Client: The target is the SseB protein N-terminal domain-containing protein from Streptomyces.

Target sequence: MPVVDEVAAGRRGFARLLGEFRRAAVLVPFDAQGSLWTADFNGVRWICAFSDEEALSRFAHAQQDAGREWEYRTVLGARLLDVMVPMLPGPAGVALDAGSDEGMLFPPVEGVVPEAAVVDLGGTR

Starting nanobody, numbered sequentially along the chain: QLQLVESGGGLVQAGGSMRLSCAASRNINMYVMGWHRQAPGKQRELVAKIDAIGADYADSVKGRFTISRDNTKNTVYLQMNSLKVEDTAVYYCAAGYFGESDDYWGQGTQVTVSS

Co-folded model of the target and the binder:
């Protein structure tokens, strides 16, 4: 068996997960101000999205908000990436299932979000 | 708790190459992963970091070192080329989770570059 390049294997694995996410309906909660629940991490604003109510509840509990009812909407992953990310000011992405072992970040890079929403964070030094 | 285990360190001649690995006990999708180093008598310094967005490097290693990751193996690599005696240090893997302020640290692996 030929040795698979770790970088190429990683890219193929991410592309599969991205495709699955884009076809998935996810829960998108609102913050206390009625805006999308976002978190700042490494210079990017991340829309917090959850695969189901259990995932949302787990994250809310870790934030010590477990007794609070969350308002949320169901949104297709593709709509989050193609429509909602570009509507936010500044660099933005999607964080899926933060707090779980299966969580993922979908960053504002080529191939993930529309070109207008892509940011060049790694090339400008 | 996330556990990080470094490997791949050792003795190498100046001008040589070496690859460090850091195996994580959980998936690293939501982490900023990094390599730091500490030479005797010096402060620990960031060497390279990588996250979902991309990689950043200290000026002293740009063009010589490459950080990469394989999320399916929960592993981060540091490829070190054109090694110099000044690169001699203990190299530590570090990880910071999305939304958390505290980092996780490995025990370190010694890299010694001889002239």
């Amino acid at each position: 068996m030929p040795v698979v390049d770790e970088v190429a294997a990683g890219r193929r694995g991410f592309a599969r997960l991205l495709g699955e996410f884009r076809r998935a309906a996810v829960l998108v909660p609102f913050d206390a101000q009625g805006s999308l629940w976002t978190a700042d991490f490494n210079g990017v604003r991340w829309i917090c999205a959850f695969s189901d109510e259990e995932a949302l509840s787990r994250f809310a509990h870790a934030q010590q908000d477990a007794g609070r009812e969350w308002e949320y909407r169901t949104v297709l992953g593709a709509r989050l990436l193609d429509v909602m990310v570009p509507m936010l000011p500044g660099p933005a992405g999607v964080a899926l299932d933060a707090g779980s072992d299966e969580g993922m970040l979908f960053p504002p890079v080529e191939g993930v979000v529309p070109e207008a929403a892509v940011v060049d964070l790694g090339g400008t030094r | 708790q996330l556990q990080l285990v470094e490997s791949g360190g050792g003795l190498v001649q100046a001008g040589g190459s070496m690859r460090l690995s850091c195996a994580a006990s959980r998936n690293i999708n939501m982490y900023v992963m990094g390599w730091h180093r500490q030479a005797p008598g010096k402060q620990r310094e960031l060497v390279a970091k990588i996250d979902a967005i991309g990689a950043d490097y200290a000026d002293s290693v740009k063009g010589r070192f490459t950080i990469s990751r394989d999320n399916t193996k929960n592993t981060v690599y540091l490829q070190m080329n054109s090694l110099k005696v000044e690169d001699t240090a203990v190299y530590y893997c570090a990880a910071g989770y999305f939304g958390e302020s505290d980092d996780y640290w490995g025990q370190g692996t010694q890299v010694t570059v001889s002239s």

Consultant: Every structure and outcome here is a computational prediction, with no measurement behind it.

Client: What does I53T do to the binder?

Consultant: Ile53, in CDR2, rests against the target's Val44, Trp46 and Leu121. The replacement is a large predicted loss, leaving no reliable bound pose. Threonine is probably too small and polar for this hydrophobic patch.

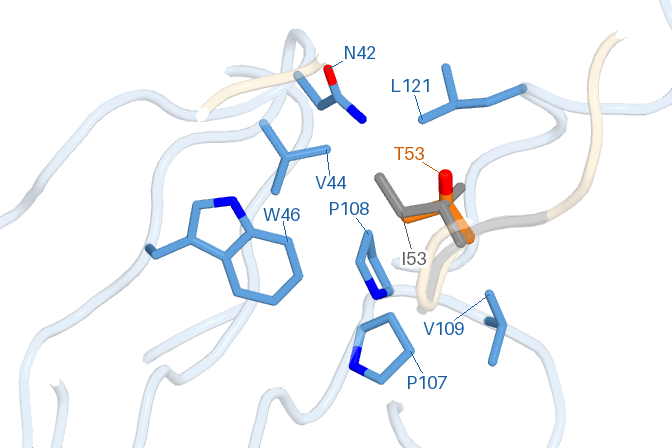
I53T overlaid on the parent pose near target Val44, Trp46 and Leu121, with the old side chain gray, the new one orange and target residues blue. Only one of the repeated predictions is pictured each time, with dashes for its possible hydrogen bonds; a bond that most other predictions lack is treated as absent in the text.

Client: What about I53V with A55D?

Consultant: Ile53 has those same partners, while Ala55, also in CDR2, has no consistent contact. This design ranks far lower and cannot be placed with confidence. Valine may be too short, though the added charge could also matter.

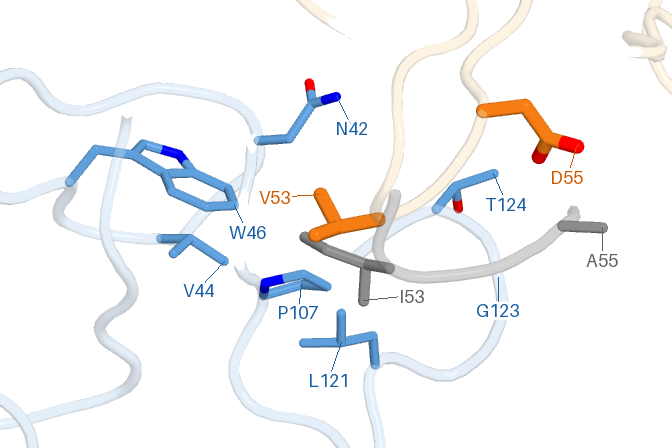
I53V and A55D near target Val44, Trp46, Leu121 and Thr124.

Client: And E100R by itself?

Consultant: Glu100, in CDR3, makes no lasting contact with the target. Reversing its charge is predicted to be severely damaging, and the pose becomes uncertain. The contacts do not explain why.

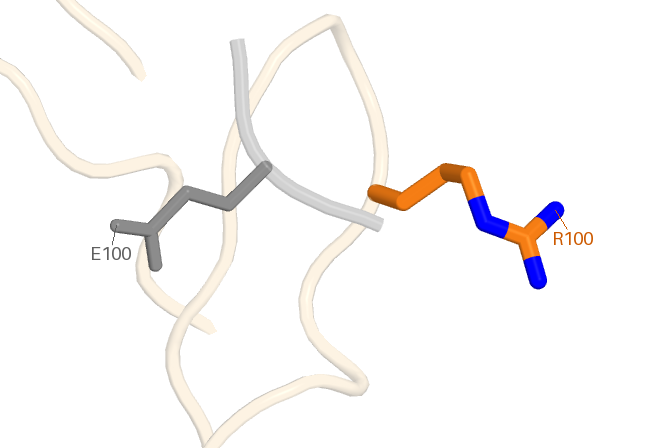
E100R overlaid on the parent pose, with no target residue close enough to draw.

Client: How does A52M fare?

Consultant: Ala52, in CDR2, lies against target Leu105 and Pro107. Methionine is predicted to diminish binding sharply. No dependable complex emerges, perhaps because the spot has room for little more than a methyl group.

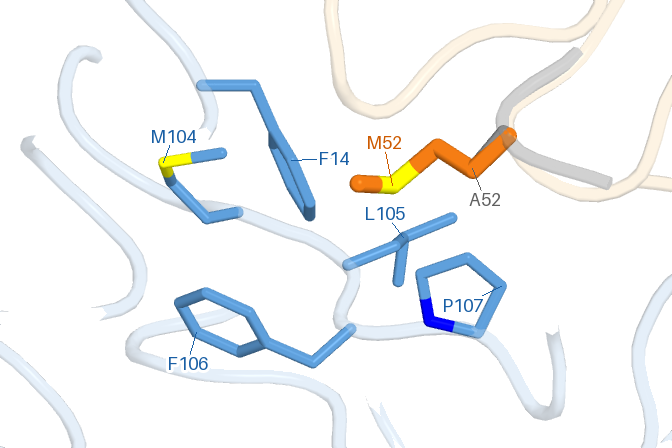
A52M overlaid on the parent pose near target Met104, Leu105 and Pro107.

Client: Suppose N29L, I53G and Y97R come together?

Consultant: Asn29, in CDR1, hydrogen-bonds to the backbone of target Gly103 and touches Met104. Ile53 covers the hydrophobic patch, and Tyr97, in CDR3, rests on target Gly99 and bonds to its backbone. The predicted loss is large, with no credible pose. Removing hydrogen bonds and hydrophobic packing could each contribute.

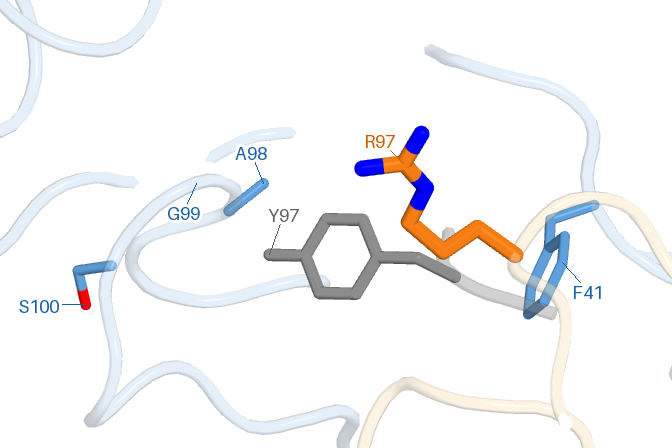
Y97R overlaid on the parent pose near target Ala98, Gly99 and Ser100.

Client: What happens with A52K, Y97W and F98Y?

Consultant: Ala52 meets target Leu105 and Pro107, and Tyr97 meets target Gly99. Phe98, in CDR3, sits among the target's Ala39, Phe41, Trp46, Ala95, Ala98 and Leu105. The combination is predicted to be strongly deleterious, and its placement is unresolved. Lysine may crowd its site, or the new hydroxyl at 98 may suit that nonpolar pocket poorly.

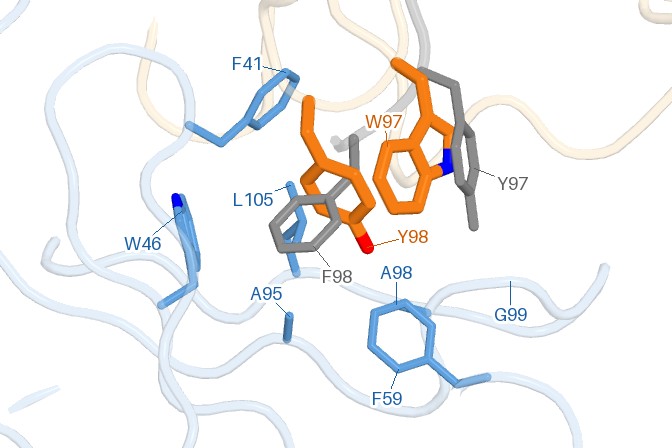
F98Y and Y97W overlaid on the parent pose near target Phe41, Trp46 and Gly99.

Client: And N29V, I53N and F98W?

Consultant: In the binder, Asn29 supplies a hydrogen bond, Ile53 covers the patch and Phe98 fills the pocket. The design ranks much lower, without a trustworthy pose. A polar residue at 53 and an oversized ring at 98 are plausible causes, though neither is isolated.

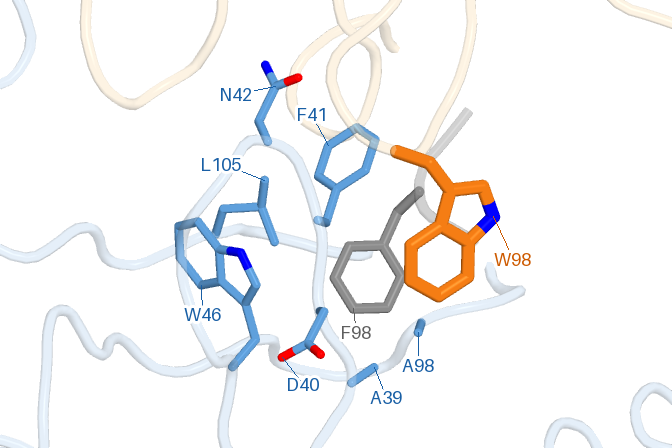
F98W overlaid on the parent pose near target Phe41, Trp46 and Leu105.

Client: How about A52R with Y97F?

Consultant: Ala52 adjoins target Leu105 and Pro107, and Tyr97 bonds to the target backbone. A heavy loss is predicted, with no clear binding arrangement. Arginine may be too bulky, like methionine and lysine, but the missing tyrosine hydroxyl could matter too.

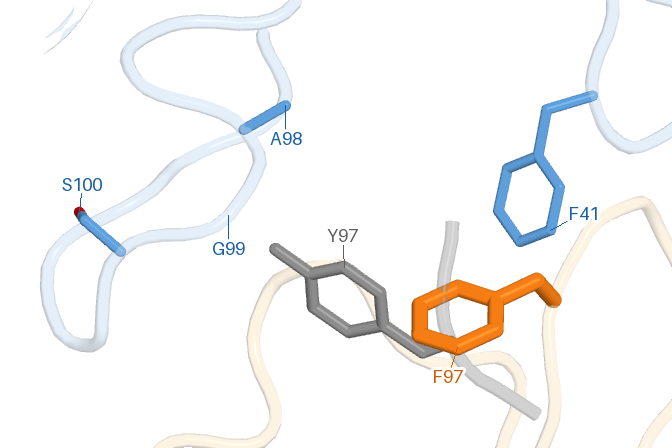
Y97F overlaid on the parent pose near target Gly99 and Ser100.

Client: What do M30F, D51L and Y97A do?

Consultant: Met30, in CDR1, nestles among target Ala98, Gly103, Met104 and Leu105. Asp51, in CDR2, hydrogen-bonds to target Asn42, and Tyr97 to target Gly99. These replacements are predicted to be highly damaging, and no firm pose results. Two hydrogen-bonding groups disappear, and a rigid ring may not fit where flexible methionine does. The starting nanobody remains the parent sequence.

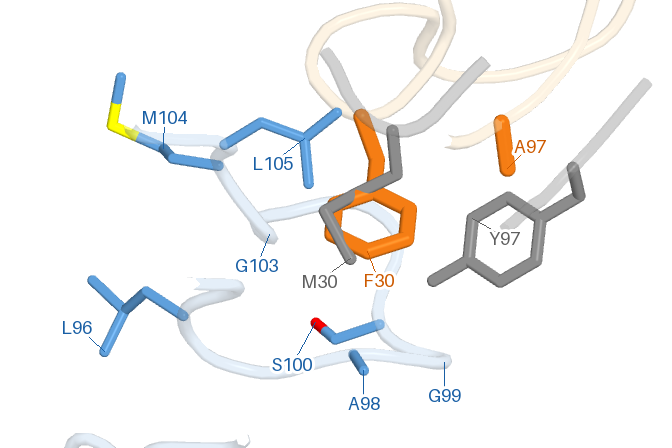
M30F and Y97A near target Ala98, Gly99, Met104 and Leu105.

Client: What about A55D, G99L and E100R?

Consultant: The binder's Ala55 and Glu100 have no stable partners, and its Gly99, in CDR3, only grazes target Phe41. The design is predicted to be advantageous and becomes the parent sequence.

Leu99 now lies against target Ala39, Phe41 and Phe59, while Asp55 brushes target Thr124 and Arg100 brushes Phe41. Tyr97 adds a bond to the backbone of target Ser100, and Phe98 loses target Ala39. Leucine's hydrophobic packing is a plausible reason, but it is not tested alone. Both other replacements appear in earlier losses, so context seems to matter.

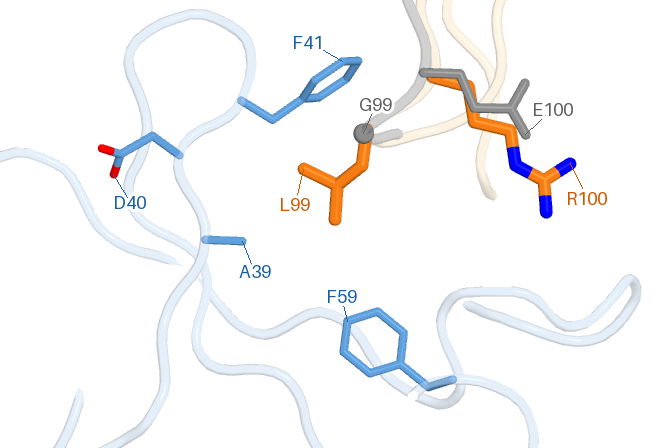
G99L and E100R near target Ala39, Phe41 and Phe59.

Client: How do I53L, D55T and F98T fare?

Consultant: Binder Ile53 and Phe98 occupy their hydrophobic sites, and Asp55 skims target Thr124. This ranks far below the new parent sequence, with no convincing pose. Threonine probably leaves the pocket around position 98 underfilled, although the other replacements may contribute.

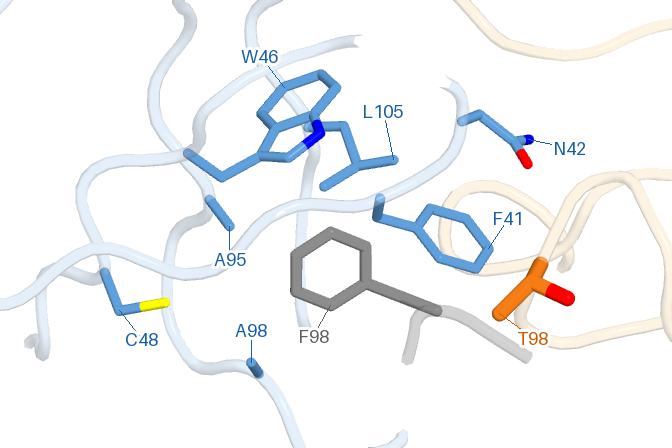
F98T overlaid on the parent pose near target Phe41, Trp46 and Leu105.

Client: And G96L alone?

Consultant: Gly96, in CDR3, has no regular contact with the target. Leucine is predicted to boost binding greatly and is carried forward. It settles against target Phe41, while binder Ile53 loses touch with target Trp46. The gain belongs to this single replacement, and likely comes from burying more of the Phe41 ring.

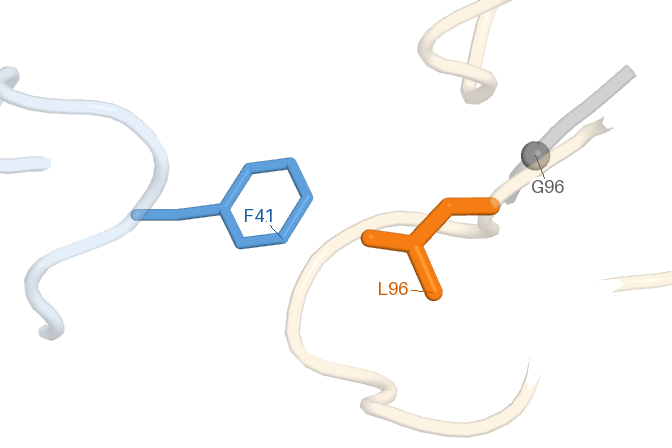
G96L beside target Phe41.

Client: What comes of V32T with D103P?

Consultant: Val32, in CDR1, touches target Phe41, and Asp103, in CDR3, has no steady partner. The pair is predicted to be beneficial, and both join the parent sequence. Thr32 hydrogen-bonds to target Asn42, Ile53 picks up target Pro108, and Pro103 still has no steady contact. Threonine offers a hydroxyl at about valine's size, and proline may stiffen the loop, so either could be responsible.

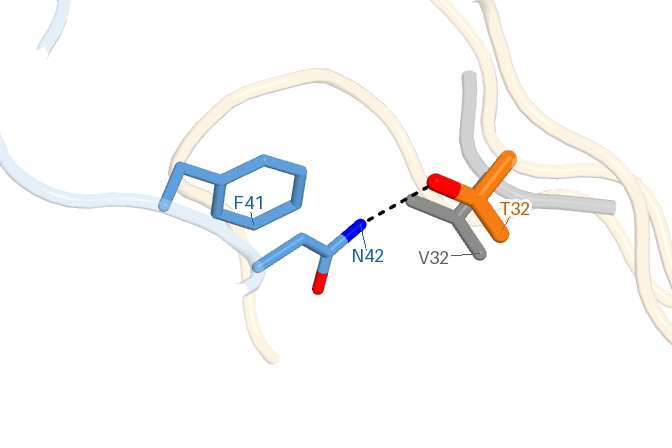
V32T near target Phe41 and Asn42.

Client: Suppose the replacements are N27I, I53L and R100S?

Consultant: Asn27, in CDR1, bonds to the backbone of target Asp101. Ile53 contacts target Val44, Pro108 and Leu121, and Arg100 grazes target Phe41. The design ranks lower. Ile27 leans on target Asp101 and Glu102 without the bond, Leu53 keeps its partners and adds target Pro107, and binder Ser100 still grazes Phe41. Trading a hydrogen bond for a greasy group beside acidic residues may be the cost, though leucine's shape could also matter.

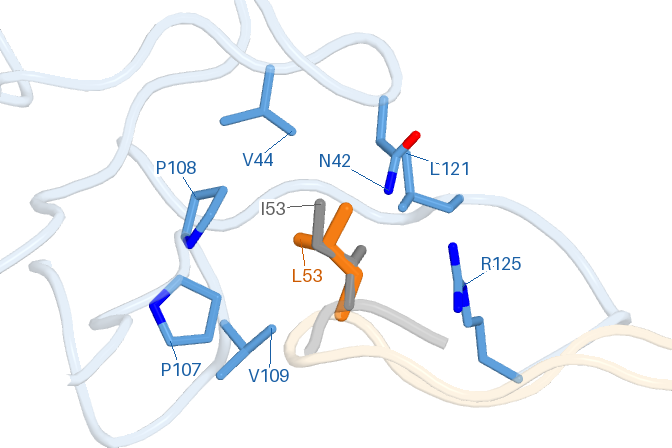
I53L near target Val44, Pro107, Pro108 and Leu121.

Client: What about D51E, I53E and Y97V?

Consultant: Asp51 bonds to target Asn42, Ile53 covers the patch, and Tyr97 bonds to the backbone of target Gly99 and Ser100. The result is a large predicted loss with no well-defined pose. A charge on the hydrophobic patch is probably costly, and the hydrogen bonds may suffer too.

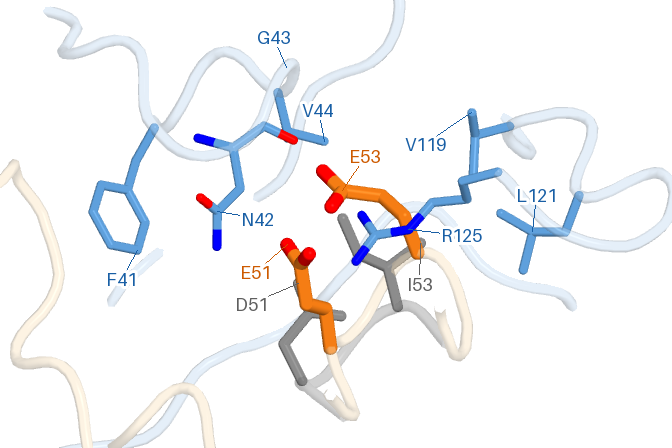
I53E and D51E overlaid on the parent pose near target Asn42, Val44 and Leu121.

Client: And D51G with L99I?

Consultant: Asp51 holds target Asn42, while Leu99 spans target Ala39, Phe41 and Phe59. The pair is predicted to be very deleterious. Gly51 has no stable contact, and Ile99 only brushes Ala39 and Phe41. Binder Thr32 also loses its bond to Asn42 and Ile53 leaves target Val44, although Met30 gains target Ala95. Weaker anchoring at Asn42 and isoleucine's different branching may both loosen the fit.

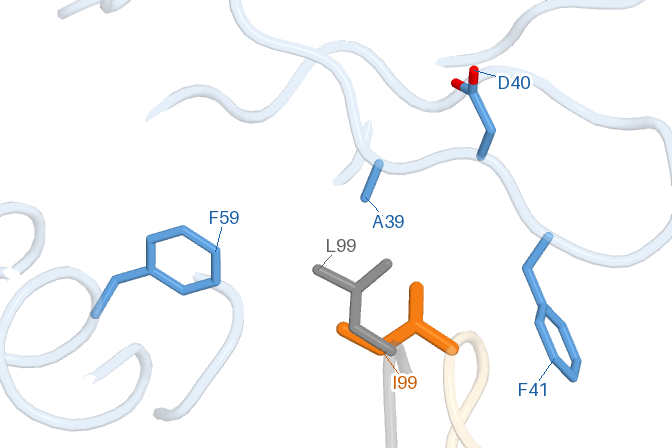
L99I near target Ala39, Phe41 and Phe59.

Client: What does R26F do?

Consultant: Arg26, in CDR1, lies against target Asp101 and forms a salt bridge with it. The replacement is predicted to diminish binding. Phe26 finds no lasting partner, and binder Asn27 loses its bond to Asp101, with other contacts shifting farther away. The charge pair probably helps hold this loop in place.

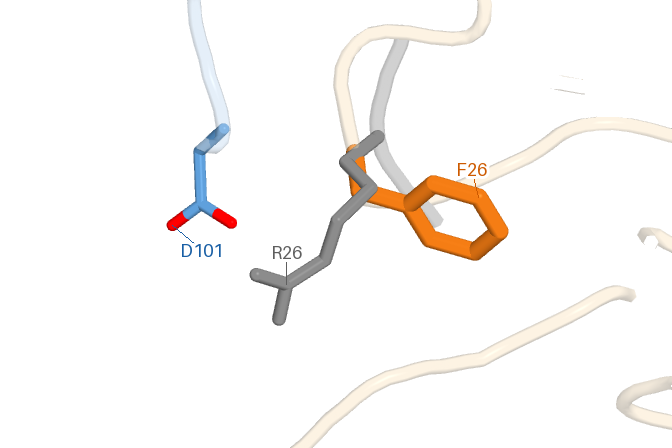
R26F beside target Asp101.

Client: How about M30Q with F98V?

Consultant: Met30 contacts target Ala98, Gly103, Met104 and Leu105, and Phe98 fills its pocket, which now includes target Cys48. The design ranks far lower, and its pose is unreliable. Added polarity at 30 and reduced bulk at 98 could each weaken the hydrophobic center.

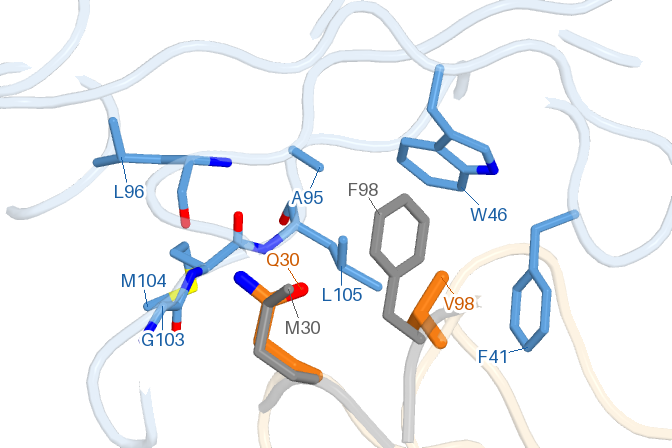
M30Q and F98V overlaid on the parent pose near target Phe41, Trp46, Met104 and Leu105.

Client: Which design is best overall?

Consultant: The one carrying V32T, A55D, G96L, G99L, E100R and D103P. It ranks far above the start, with a confidently predicted interface.

Final sequence: QLQLVESGGGLVQAGGSMRLSCAASRNINMYTMGWHRQAPGKQRELVAKIDAIGDDYADSVKGRFTISRDNTKNTVYLQMNSLKVEDTAVYYCAALYFLRSDPYWGQGTQVTVSS

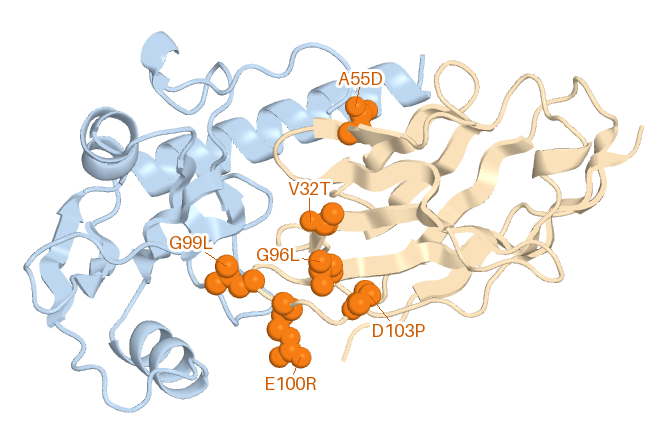
The whole final complex, with the target pale blue, the binder pale orange and side chains that differ from the start as orange spheres.

Client: So what does this target want from a binder?

Consultant: The predictions favor hydrophobic coverage around target Phe41, with binder Leu96 and Leu99 against it and Phe98 in the adjoining pocket. Beside these, they favor flexible, nonpolar Met30, small Ala52 against target Leu105 and Pro107, and Ile53 on target Val44 and Leu121.

Polar partners complete the interface. Binder Arg26 and Asn27 engage target Asp101, Thr32 and Asp51 bond to target Asn42, and Tyr97 bonds to the target backbone at Gly99 and Ser100.

Single replacements directly support the choices at binder positions 26, 52, 53 and 96, while the rest are inferred from combined changes. The predictions argue against bulk at 52, small or polar residues at 53, resizing Phe98, and giving up hydrogen bonds or the Arg26 salt bridge for hydrophobic side chains.